# Substitutions in a minibinder against a HicA family toxin

The starting design was an 81-residue helical minibinder that rested its first and third helices against a bacterial addiction module toxin of the HicA family. All structures and effects on binding described here came from computation, not experiment.

Target sequence: MGQGFYRQIVEALKAAGCEYRRQGKGDHEIWYSPITSRTFTVDKGTLSRHTANAVMKQAGVDIHF

Starting binder sequence: SDELTNAIVDILRLQLEATDPSLFFFYRRQFRALIRRLRRFLRYGDFSRADRRTIRHHIRQLRQDIRDFRRARRRMLRAAQ

This is the structural model for those sequences.
């Protein structure tokens, strides 16, 4: 549990100033980015680089997995 | 590929936005459009086996989202009786 890209995503989000806000449906977490001024979803079970890159794009963090 | 990443962005945004069951038919149309887009990736796209597994996973999740939203609408209608 928690394998794949989740740790890398969380490290990148925290380094960029993004904040965890609340638990969402299932294994989804709701985060906030001060860069894009948007809330967005992080799936704890992220196993796909495309999903990881989708999270970075929504956060405005210039990292490509 | 960028196109799969962009489709996943659209999926995640729709899942976060679609919360009001009174708008069920409006959001169902959008969920169905995303499913069709992903099916075209499987049919016409040049994706790896791992990427095809990811695409199928999202199709299953979108179908479940429609079912969950339909149940939420039914609960709303019963509560309004």
């Amino acid at each position: 549990m928690g394998q794949g890209f989740y740790r890398q995503i969380v490290e990148a989000l925290k380094a960029a100033g993004c904040e965890y806000r609340r638990q969402g449906k299932g294994d989804h977490e709701i985060w906030y980015s001060p860069i894009t001024s948007r809330t967005f979803t992080v799936d704890k079970g992220t196993l796909s680089r495309h999903t990881a890159n989708a999270v970075m794009k929504q956060a405005g963090v210039d990292i490509h997995f | 590929s960028d196109e799969l990443t962009n489709a996943i962005v659209d999926i995640l945004r729709l899942q976060l936005e679609a919360t009001d069951p009174s708008l069920f038919f409006f959001y169902r149309r959008q969920f169905r459009a995303l499913i069709r887009r992903l099916r075209r990736f499987l049919r016409y796209g040049d994706f790896s086996r791992a990427d095809r597994r990811t695409i199928r996973h999202h199709i299953r999740q979108l179908r479940q989202d429609i079912r969950d939203f339909r149940r939420a609408r039914r609960r709303m209608l019963r509560a309004a009786q």

Binder helix 1 lay along a target helix, with Leu4, Thr5, Ile8 and Val9 covering target His50, Thr51, Asn53, Ala54, Lys57 and Gln58. Binder Asn6 hydrogen-bonded to target Lys57, while binder Arg13 sat near the like-charged target Arg38. On binder helix 3, Asp51 hydrogen-bonded to target His50, and Asp65 and Asp68 formed salt bridges with target Lys25.

## Round 1: I8L

Binder Ile8, in helix 1, rested against target His50, Thr51 and Ala54. Replacing it with leucine left predicted affinity essentially unchanged, and the starting design was kept. Leu8 still met target His50 and Thr51 but no longer Ala54, suggesting that the site tolerated a differently branched hydrophobic side chain of the same size.

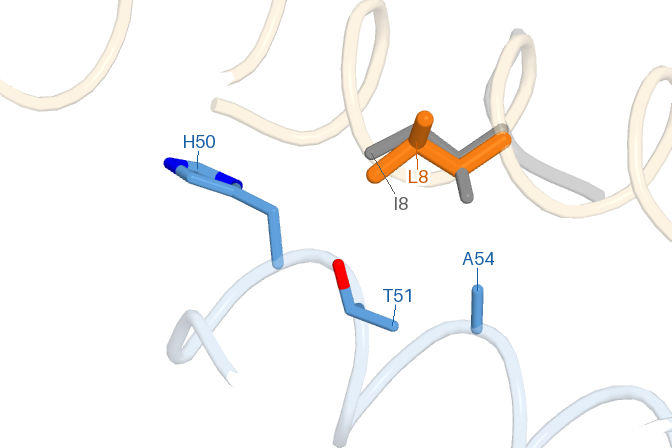
Binder I8L beside target His50, Thr51 and Ala54, with the old side chain gray, the new one orange and target residues blue. Throughout, dashed lines are the polar contacts of just the one model drawn; the text follows the consensus of the predictions, so the two can differ.

## Round 2: L12Q+H58K

Binder Leu12, in helix 1, only grazed target Thr41, Ala54 and Gln58, and binder His58, in helix 3, was in similarly faint contact with target Thr51. The pair was expected to enhance affinity, and the variant became the best design so far.

Binder Gln12 hydrogen-bonded to target Gln58, and binder Arg13 gained a hydrogen bond to the backbone of target Thr39. Binder Lys58 still only brushed target Thr51. A polar side chain may have suited this partly polar patch better than leucine, although neither substitution was tested alone.

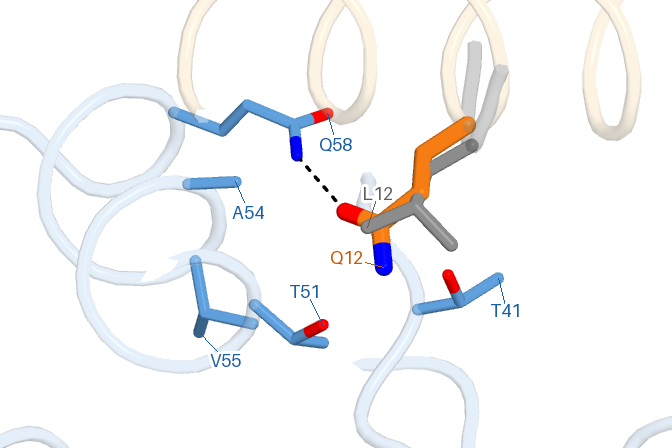
Binder L12Q with target Thr41, Thr51, Ala54, Val55 and Gln58.

## Round 3: Q12Y+T54L

Binder Gln12 hydrogen-bonded to target Gln58, and binder Thr54, in helix 3, lay against target loop residue Ser48. Predicted affinity rose with these substitutions, and both were carried forward.

Binder Tyr12 reached the target's strands, contacting His28, Thr41 and Asp43 as well as helical Gln58, and hydrogen-bonding to Asp43. Binder Leu54 settled against target His50. Elsewhere, binder Leu16 met target Ile30, binder His57 met target Thr46, and binder Lys58 formed a salt bridge with target Asp43, while binder Arg13 lost its links to target Thr39 and Gln58. The broader coverage probably helped, but the credit could not be divided between the substitutions.

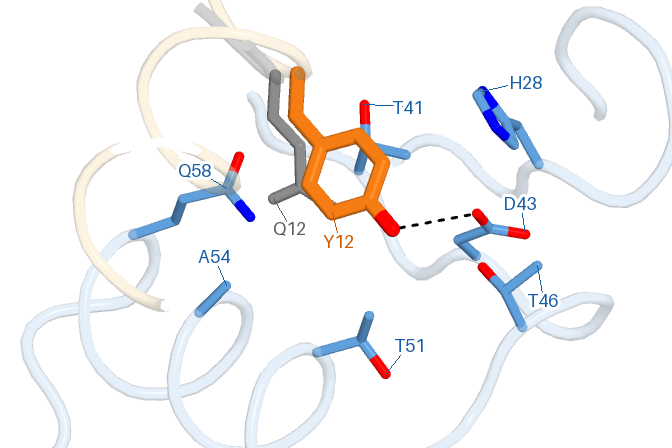
Binder Q12Y with target His28, Thr41, Asp43, Thr46, Thr51, Ala54 and Gln58.

## Round 4: Y12F

This substitution removed only the hydroxyl of binder Tyr12, which contacted target His28, Thr41, Asp43 and Gln58 and hydrogen-bonded to Asp43. It was expected to reduce affinity sharply, so tyrosine stayed.

Phe12 lost the hydrogen bond and the contact with target His28, and now touched target Thr51 and Ala54. Binder His57 also parted from target Thr46. The hydroxyl likely anchored the ring to the target's carboxylate, a role that hydrophobic contact could not fill.

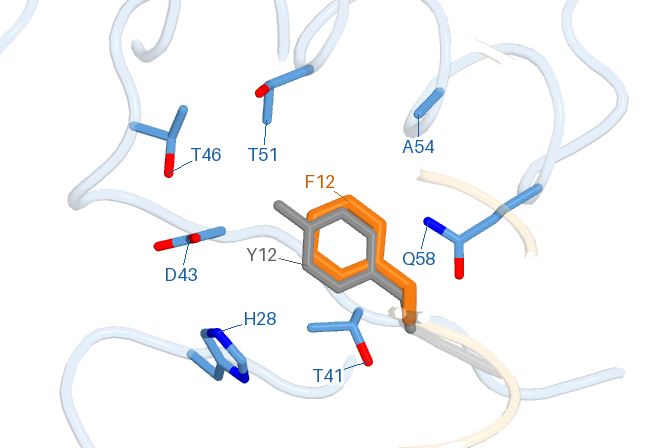
Binder Y12F with target His28, Thr41, Asp43, Thr46, Thr51, Ala54 and Gln58.

## Round 5: L4A+L16Y

Near opposite ends of the helix 1 contact, binder Leu4 touched target His50 and binder Leu16 touched target Ile30 and Phe40. Modelled affinity fell steeply, and the pair was dropped. The variant could not be placed reliably on the target. Alanine may have uncovered the target histidine, or tyrosine may have crowded the hydrophobic strand patch.

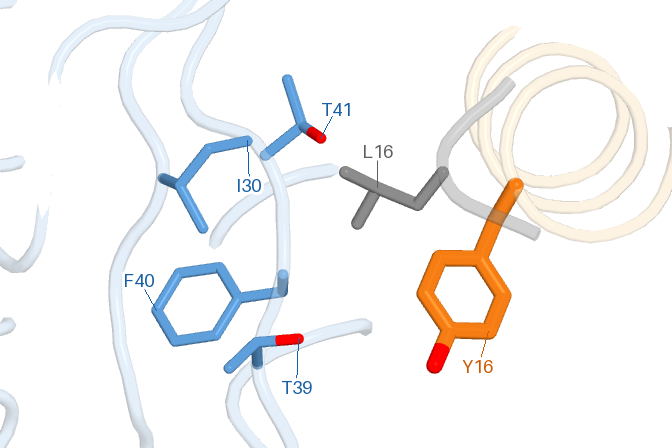
Binder L16Y with target Ile30, Thr39, Phe40 and Thr41.

## Round 6: L16N+D51Q

Binder Leu16 lay against target Ile30 and Phe40, while binder Asp51 hydrogen-bonded to target His50. A large reduction in affinity was expected, and neither substitution was retained. No dependable binding mode emerged. Asparagine is a poor partner for nonpolar side chains, and the longer, neutral glutamine may have missed the hydrogen bond.

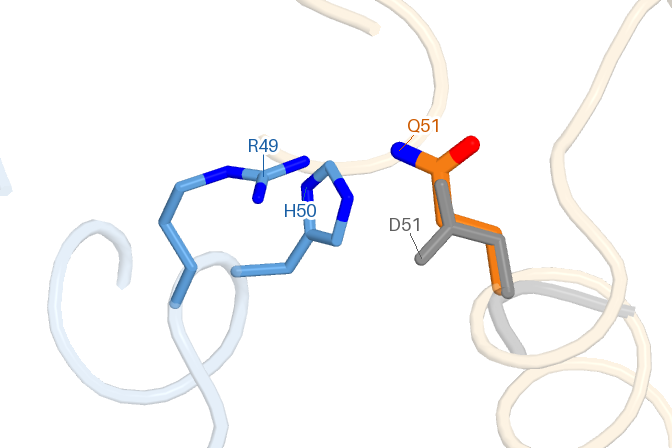
Binder D51Q, laid onto the earlier design's pose, with target Arg49 and His50.

## Round 7: Y12F+R13E

Binder Tyr12 hydrogen-bonded to target Asp43, and neighboring Arg13 lay against target Arg38 despite their shared charge. The combination was expected to reduce affinity greatly and was set aside. Its position on the target was uncertain. Glutamate might have complemented target Arg38, but it did not rescue Y12F, and its own effect remained unknown.

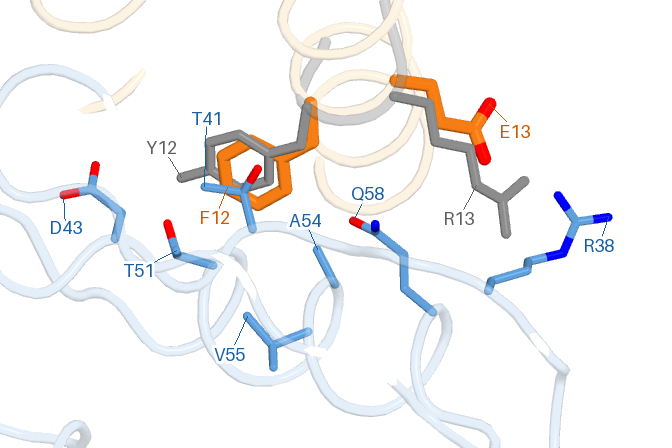
Binder Y12F+R13E with target Arg38, Thr41, Asp43, Thr51, Ala54, Val55 and Gln58.

## Round 8: Y12T+Q15H

Binder Tyr12 spanned target His28, Thr41, Asp43 and Gln58, whereas binder Gln15, a turn further along helix 1, just skimmed target His28. Predicted affinity dropped markedly, leaving the best design so far in place.

Binder Thr12 hydrogen-bonded to target Gln58, and binder His15 made no consistent contact. Binder Leu16, Leu54 and Asp65 lost their respective links to target Ile30, His50 and Lys25. Threonine has a hydroxyl but was probably too short to reach target Asp43.

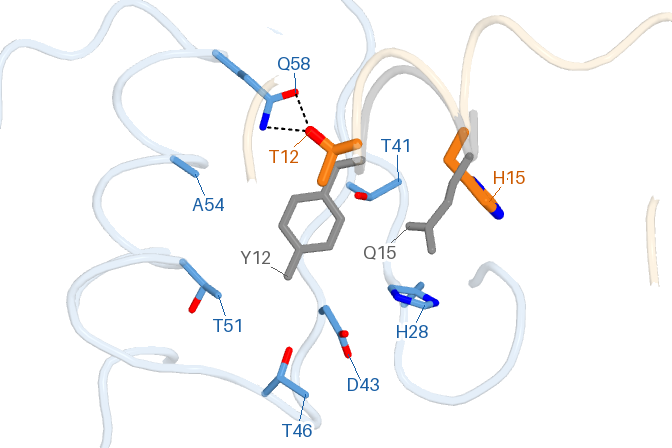
Binder Y12T+Q15H with target His28, Thr41, Asp43, Thr46, Thr51, Ala54 and Gln58.

## Round 9: T5Q+H57Y

Binder Thr5 sat against target Asn53 and Ala54, and binder His57, in helix 3, against target Thr46. Together the substitutions were expected to reduce affinity severely, and they were discarded. The model gave no trustworthy arrangement of the complex. Both replacements were larger, so crowding at either site was possible.

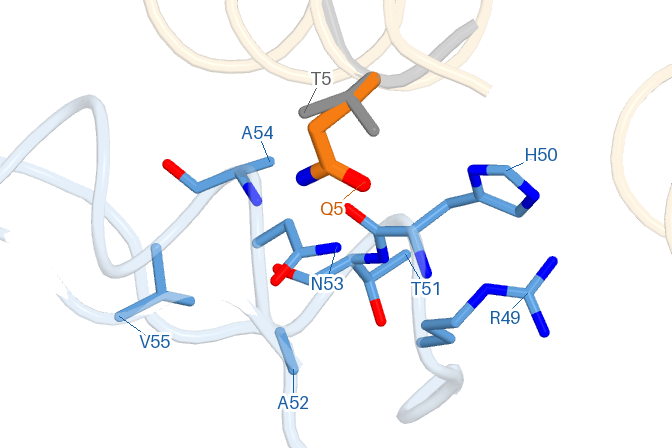
Binder T5Q, laid onto the earlier design's pose, with target residues Arg49 through Val55.

## Round 10: H57N+K58D

Binder His57 touched target Thr46, while binder Lys58 hydrogen-bonded to that threonine and formed a salt bridge with target Asp43. The computed result was a large loss of affinity, so the earlier residues remained. The binder's placement was unresolved. The new aspartate may have repelled target Asp43, though H57N could also have contributed.

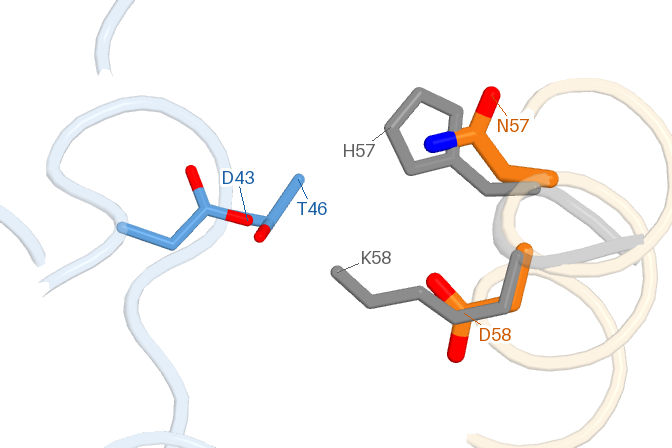
Binder H57N+K58D, laid onto the earlier design's pose, with target Asp43 and Thr46.

## Round 11: D51E+L54Q

Binder Asp51 and Leu54 both engaged target His50, through a hydrogen bond and packing respectively. This pair was expected to reduce affinity substantially and was not adopted. No reliable complex was obtained. Lengthening the acid while making its neighbor polar may have disturbed the fit around the target histidine.

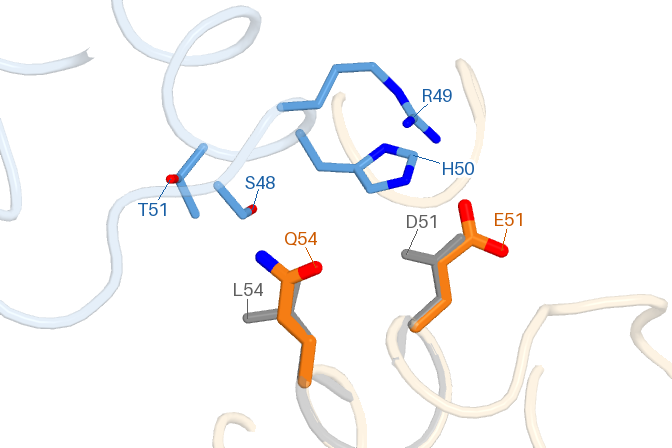
Binder D51E+L54Q, laid onto the earlier design's pose, with target Ser48, Arg49, His50 and Thr51.

## Round 12: K58E+D68S

Binder Lys58 interacted with target Asp43 and Thr46, and binder Asp68, further along helix 3, paired with target Lys25. Affinity was expected to decline, and the best design so far stood.

Binder Glu58 found no stable partner, and binder Ser68 scarcely reached target Lys25. Binder Tyr12 also lost target His28 and Asp43, including its hydrogen bond, and touched target Thr51 instead. An acid near target Asp43 may have unsettled the tyrosine site, but the loss of the salt bridge to target Lys25 offered another explanation.

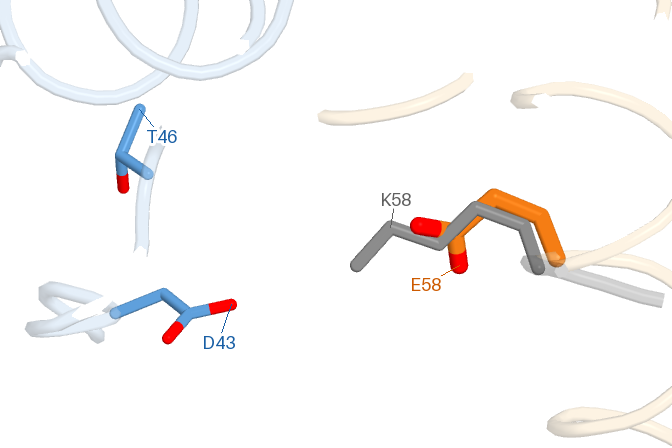
Binder K58E with target Asp43 and Thr46.

## Round 13: Q15I+D65S

Binder Gln15 lightly touched target His28, and binder Asp65 formed a salt bridge with target Lys25. The substitutions brought a steep fall in predicted affinity and were left behind. Where the variant sat could not be established. Serine removed a charge that complemented the target lysine, but the effect of isoleucine could not be separated.

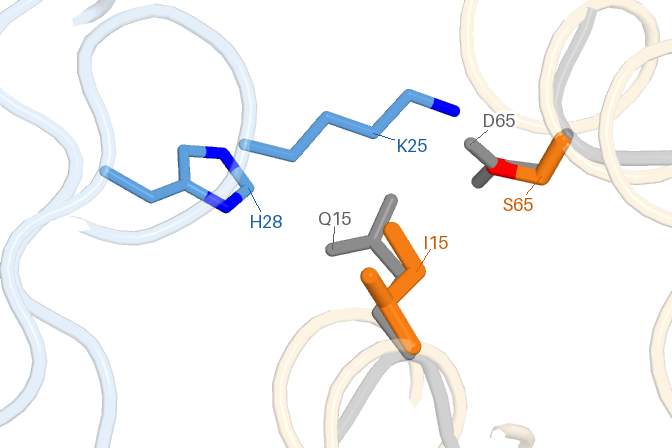
Binder Q15I+D65S, laid onto the earlier design's pose, with target Lys25 and His28.

## Round 14: Y12M+D68N

Binder Tyr12 hydrogen-bonded to target Asp43, and binder Asp68 paired with target Lys25. Replacing both was expected to reduce affinity, so they were preserved.

Binder Met12 made only glancing contact with target Thr41, Ala54, Val55 and Gln58, and binder Asn68 had no lasting partner. Binder Ile8, Leu16 and His57 lost contact with target Thr51, Ile30 and Thr46, respectively. Flexible methionine probably could not replace the ring and hydroxyl, and asparagine lacked the charge for a salt bridge.

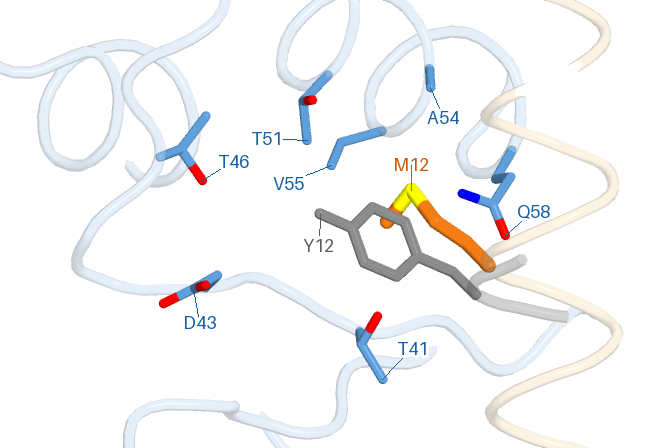
Binder Y12M with target Thr41, Asp43, Thr46, Thr51, Ala54, Val55 and Gln58.

## Round 15: Y12F+H57S

Binder Tyr12 was hydrogen-bonded to target Asp43, and binder His57 rested on target Thr46. Lower affinity was predicted for the variant, which was not kept.

Binder Phe12 retained the tyrosine's packing partners and added target Thr51 and Ala54, but lacked the hydrogen bond, while binder Ser57 made no persistent contact. This again pointed to the hydroxyl. The penalty was smaller than for Y12F alone, a difference the contacts did not clearly explain.

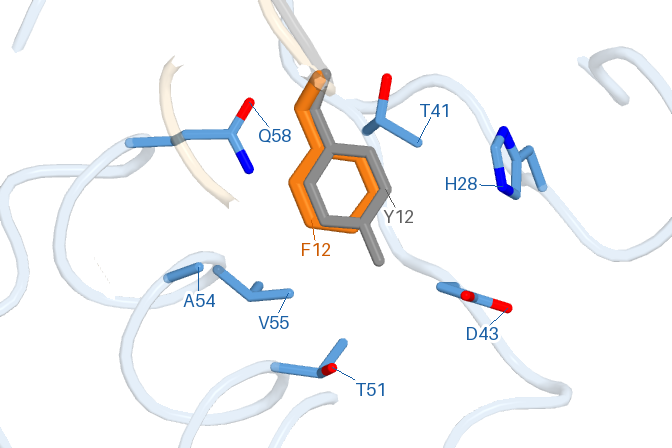
Binder Y12F with target His28, Thr41, Asp43, Thr51, Ala54, Val55 and Gln58.

## Round 16: V9W

Binder Val9 fitted against Ala54, Lys57 and Gln58 of the target helix. Tryptophan here was expected to reduce affinity strongly, and valine was retained.

Trp9 kept target Lys57 and Gln58 but lost Ala54. Binder Tyr12 exchanged target His28 for Ala54, and binder Leu16 left target Ile30. The bulky indole probably did not fit between the helices and displaced helix 1 from the target's strands.

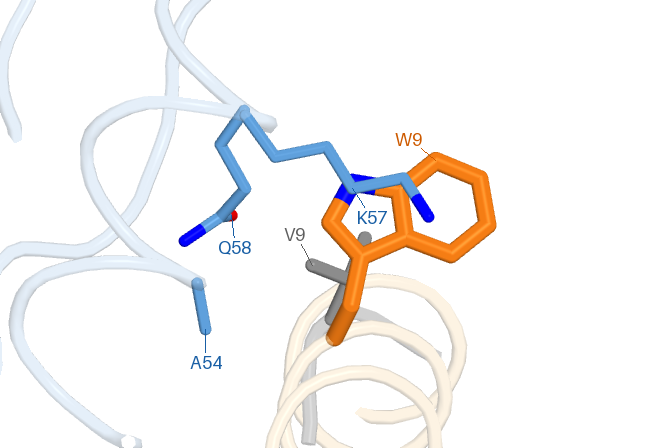
Binder V9W with target Ala54, Lys57 and Gln58.

## Round 17: K58Y

Binder Lys58 formed a salt bridge with target Asp43 and a hydrogen bond with target Thr46. Tyrosine in its place was expected to enhance affinity, making this the best design so far.

Binder Tyr58 lay against target Thr46 and Thr51, and binder His57 gained a hydrogen bond to target Thr46. Binder Tyr12 lost contact with target Gln58, and binder Leu16 with target Ile30. Aromatic packing and the neighboring hydrogen bond apparently outweighed these losses and the salt bridge, so a positive charge was not required here.

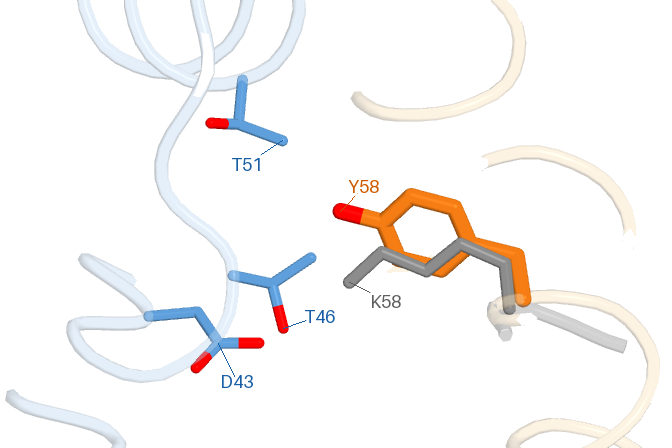
Binder K58Y with target Asp43, Thr46 and Thr51.

## The final design

The round 17 variant was the best overall. It differed from the start by L12Y+T54L+H58Y, had a confidently modelled interface, and was expected to bind far more strongly.

Final binder sequence: SDELTNAIVDIYRLQLEATDPSLFFFYRRQFRALIRRLRRFLRYGDFSRADRRLIRHYIRQLRQDIRDFRRARRRMLRAAQ

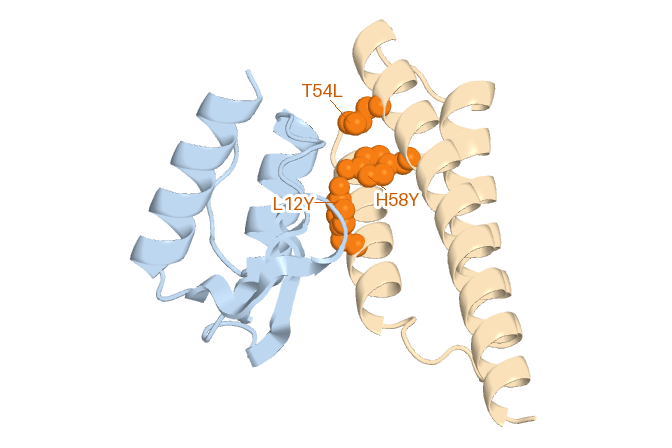
The final complex, with the target pale blue, the binder pale orange and side chains that differ from the start shown as orange spheres.

## What the predictions favored

Single substitutions gave the clearest guidance. The predictions favored tyrosine at binder position 12, with its ring against target His28 and Thr41 and its hydroxyl reaching target Asp43. They favored tyrosine over lysine at binder position 58, against target Thr46 and Thr51. Facing the target helix, compact valine was preferred to tryptophan at binder position 9, while position 8 accepted isoleucine or leucine.

Paired substitutions gave more tentative support to binder Leu4, Asp51 and Leu54 around target His50, binder Thr5 beside target Ala54, and binder Leu16 against target Phe40. The same held for binder His57 beside target Thr46 and for acids at binder positions 65 and 68 near target Lys25.

The changes to avoid, according to the predictions, were removing the hydroxyl or ring of binder Tyr12, placing a bulky residue at position 9 and, with less certainty, putting an acid at position 58 near target Asp43.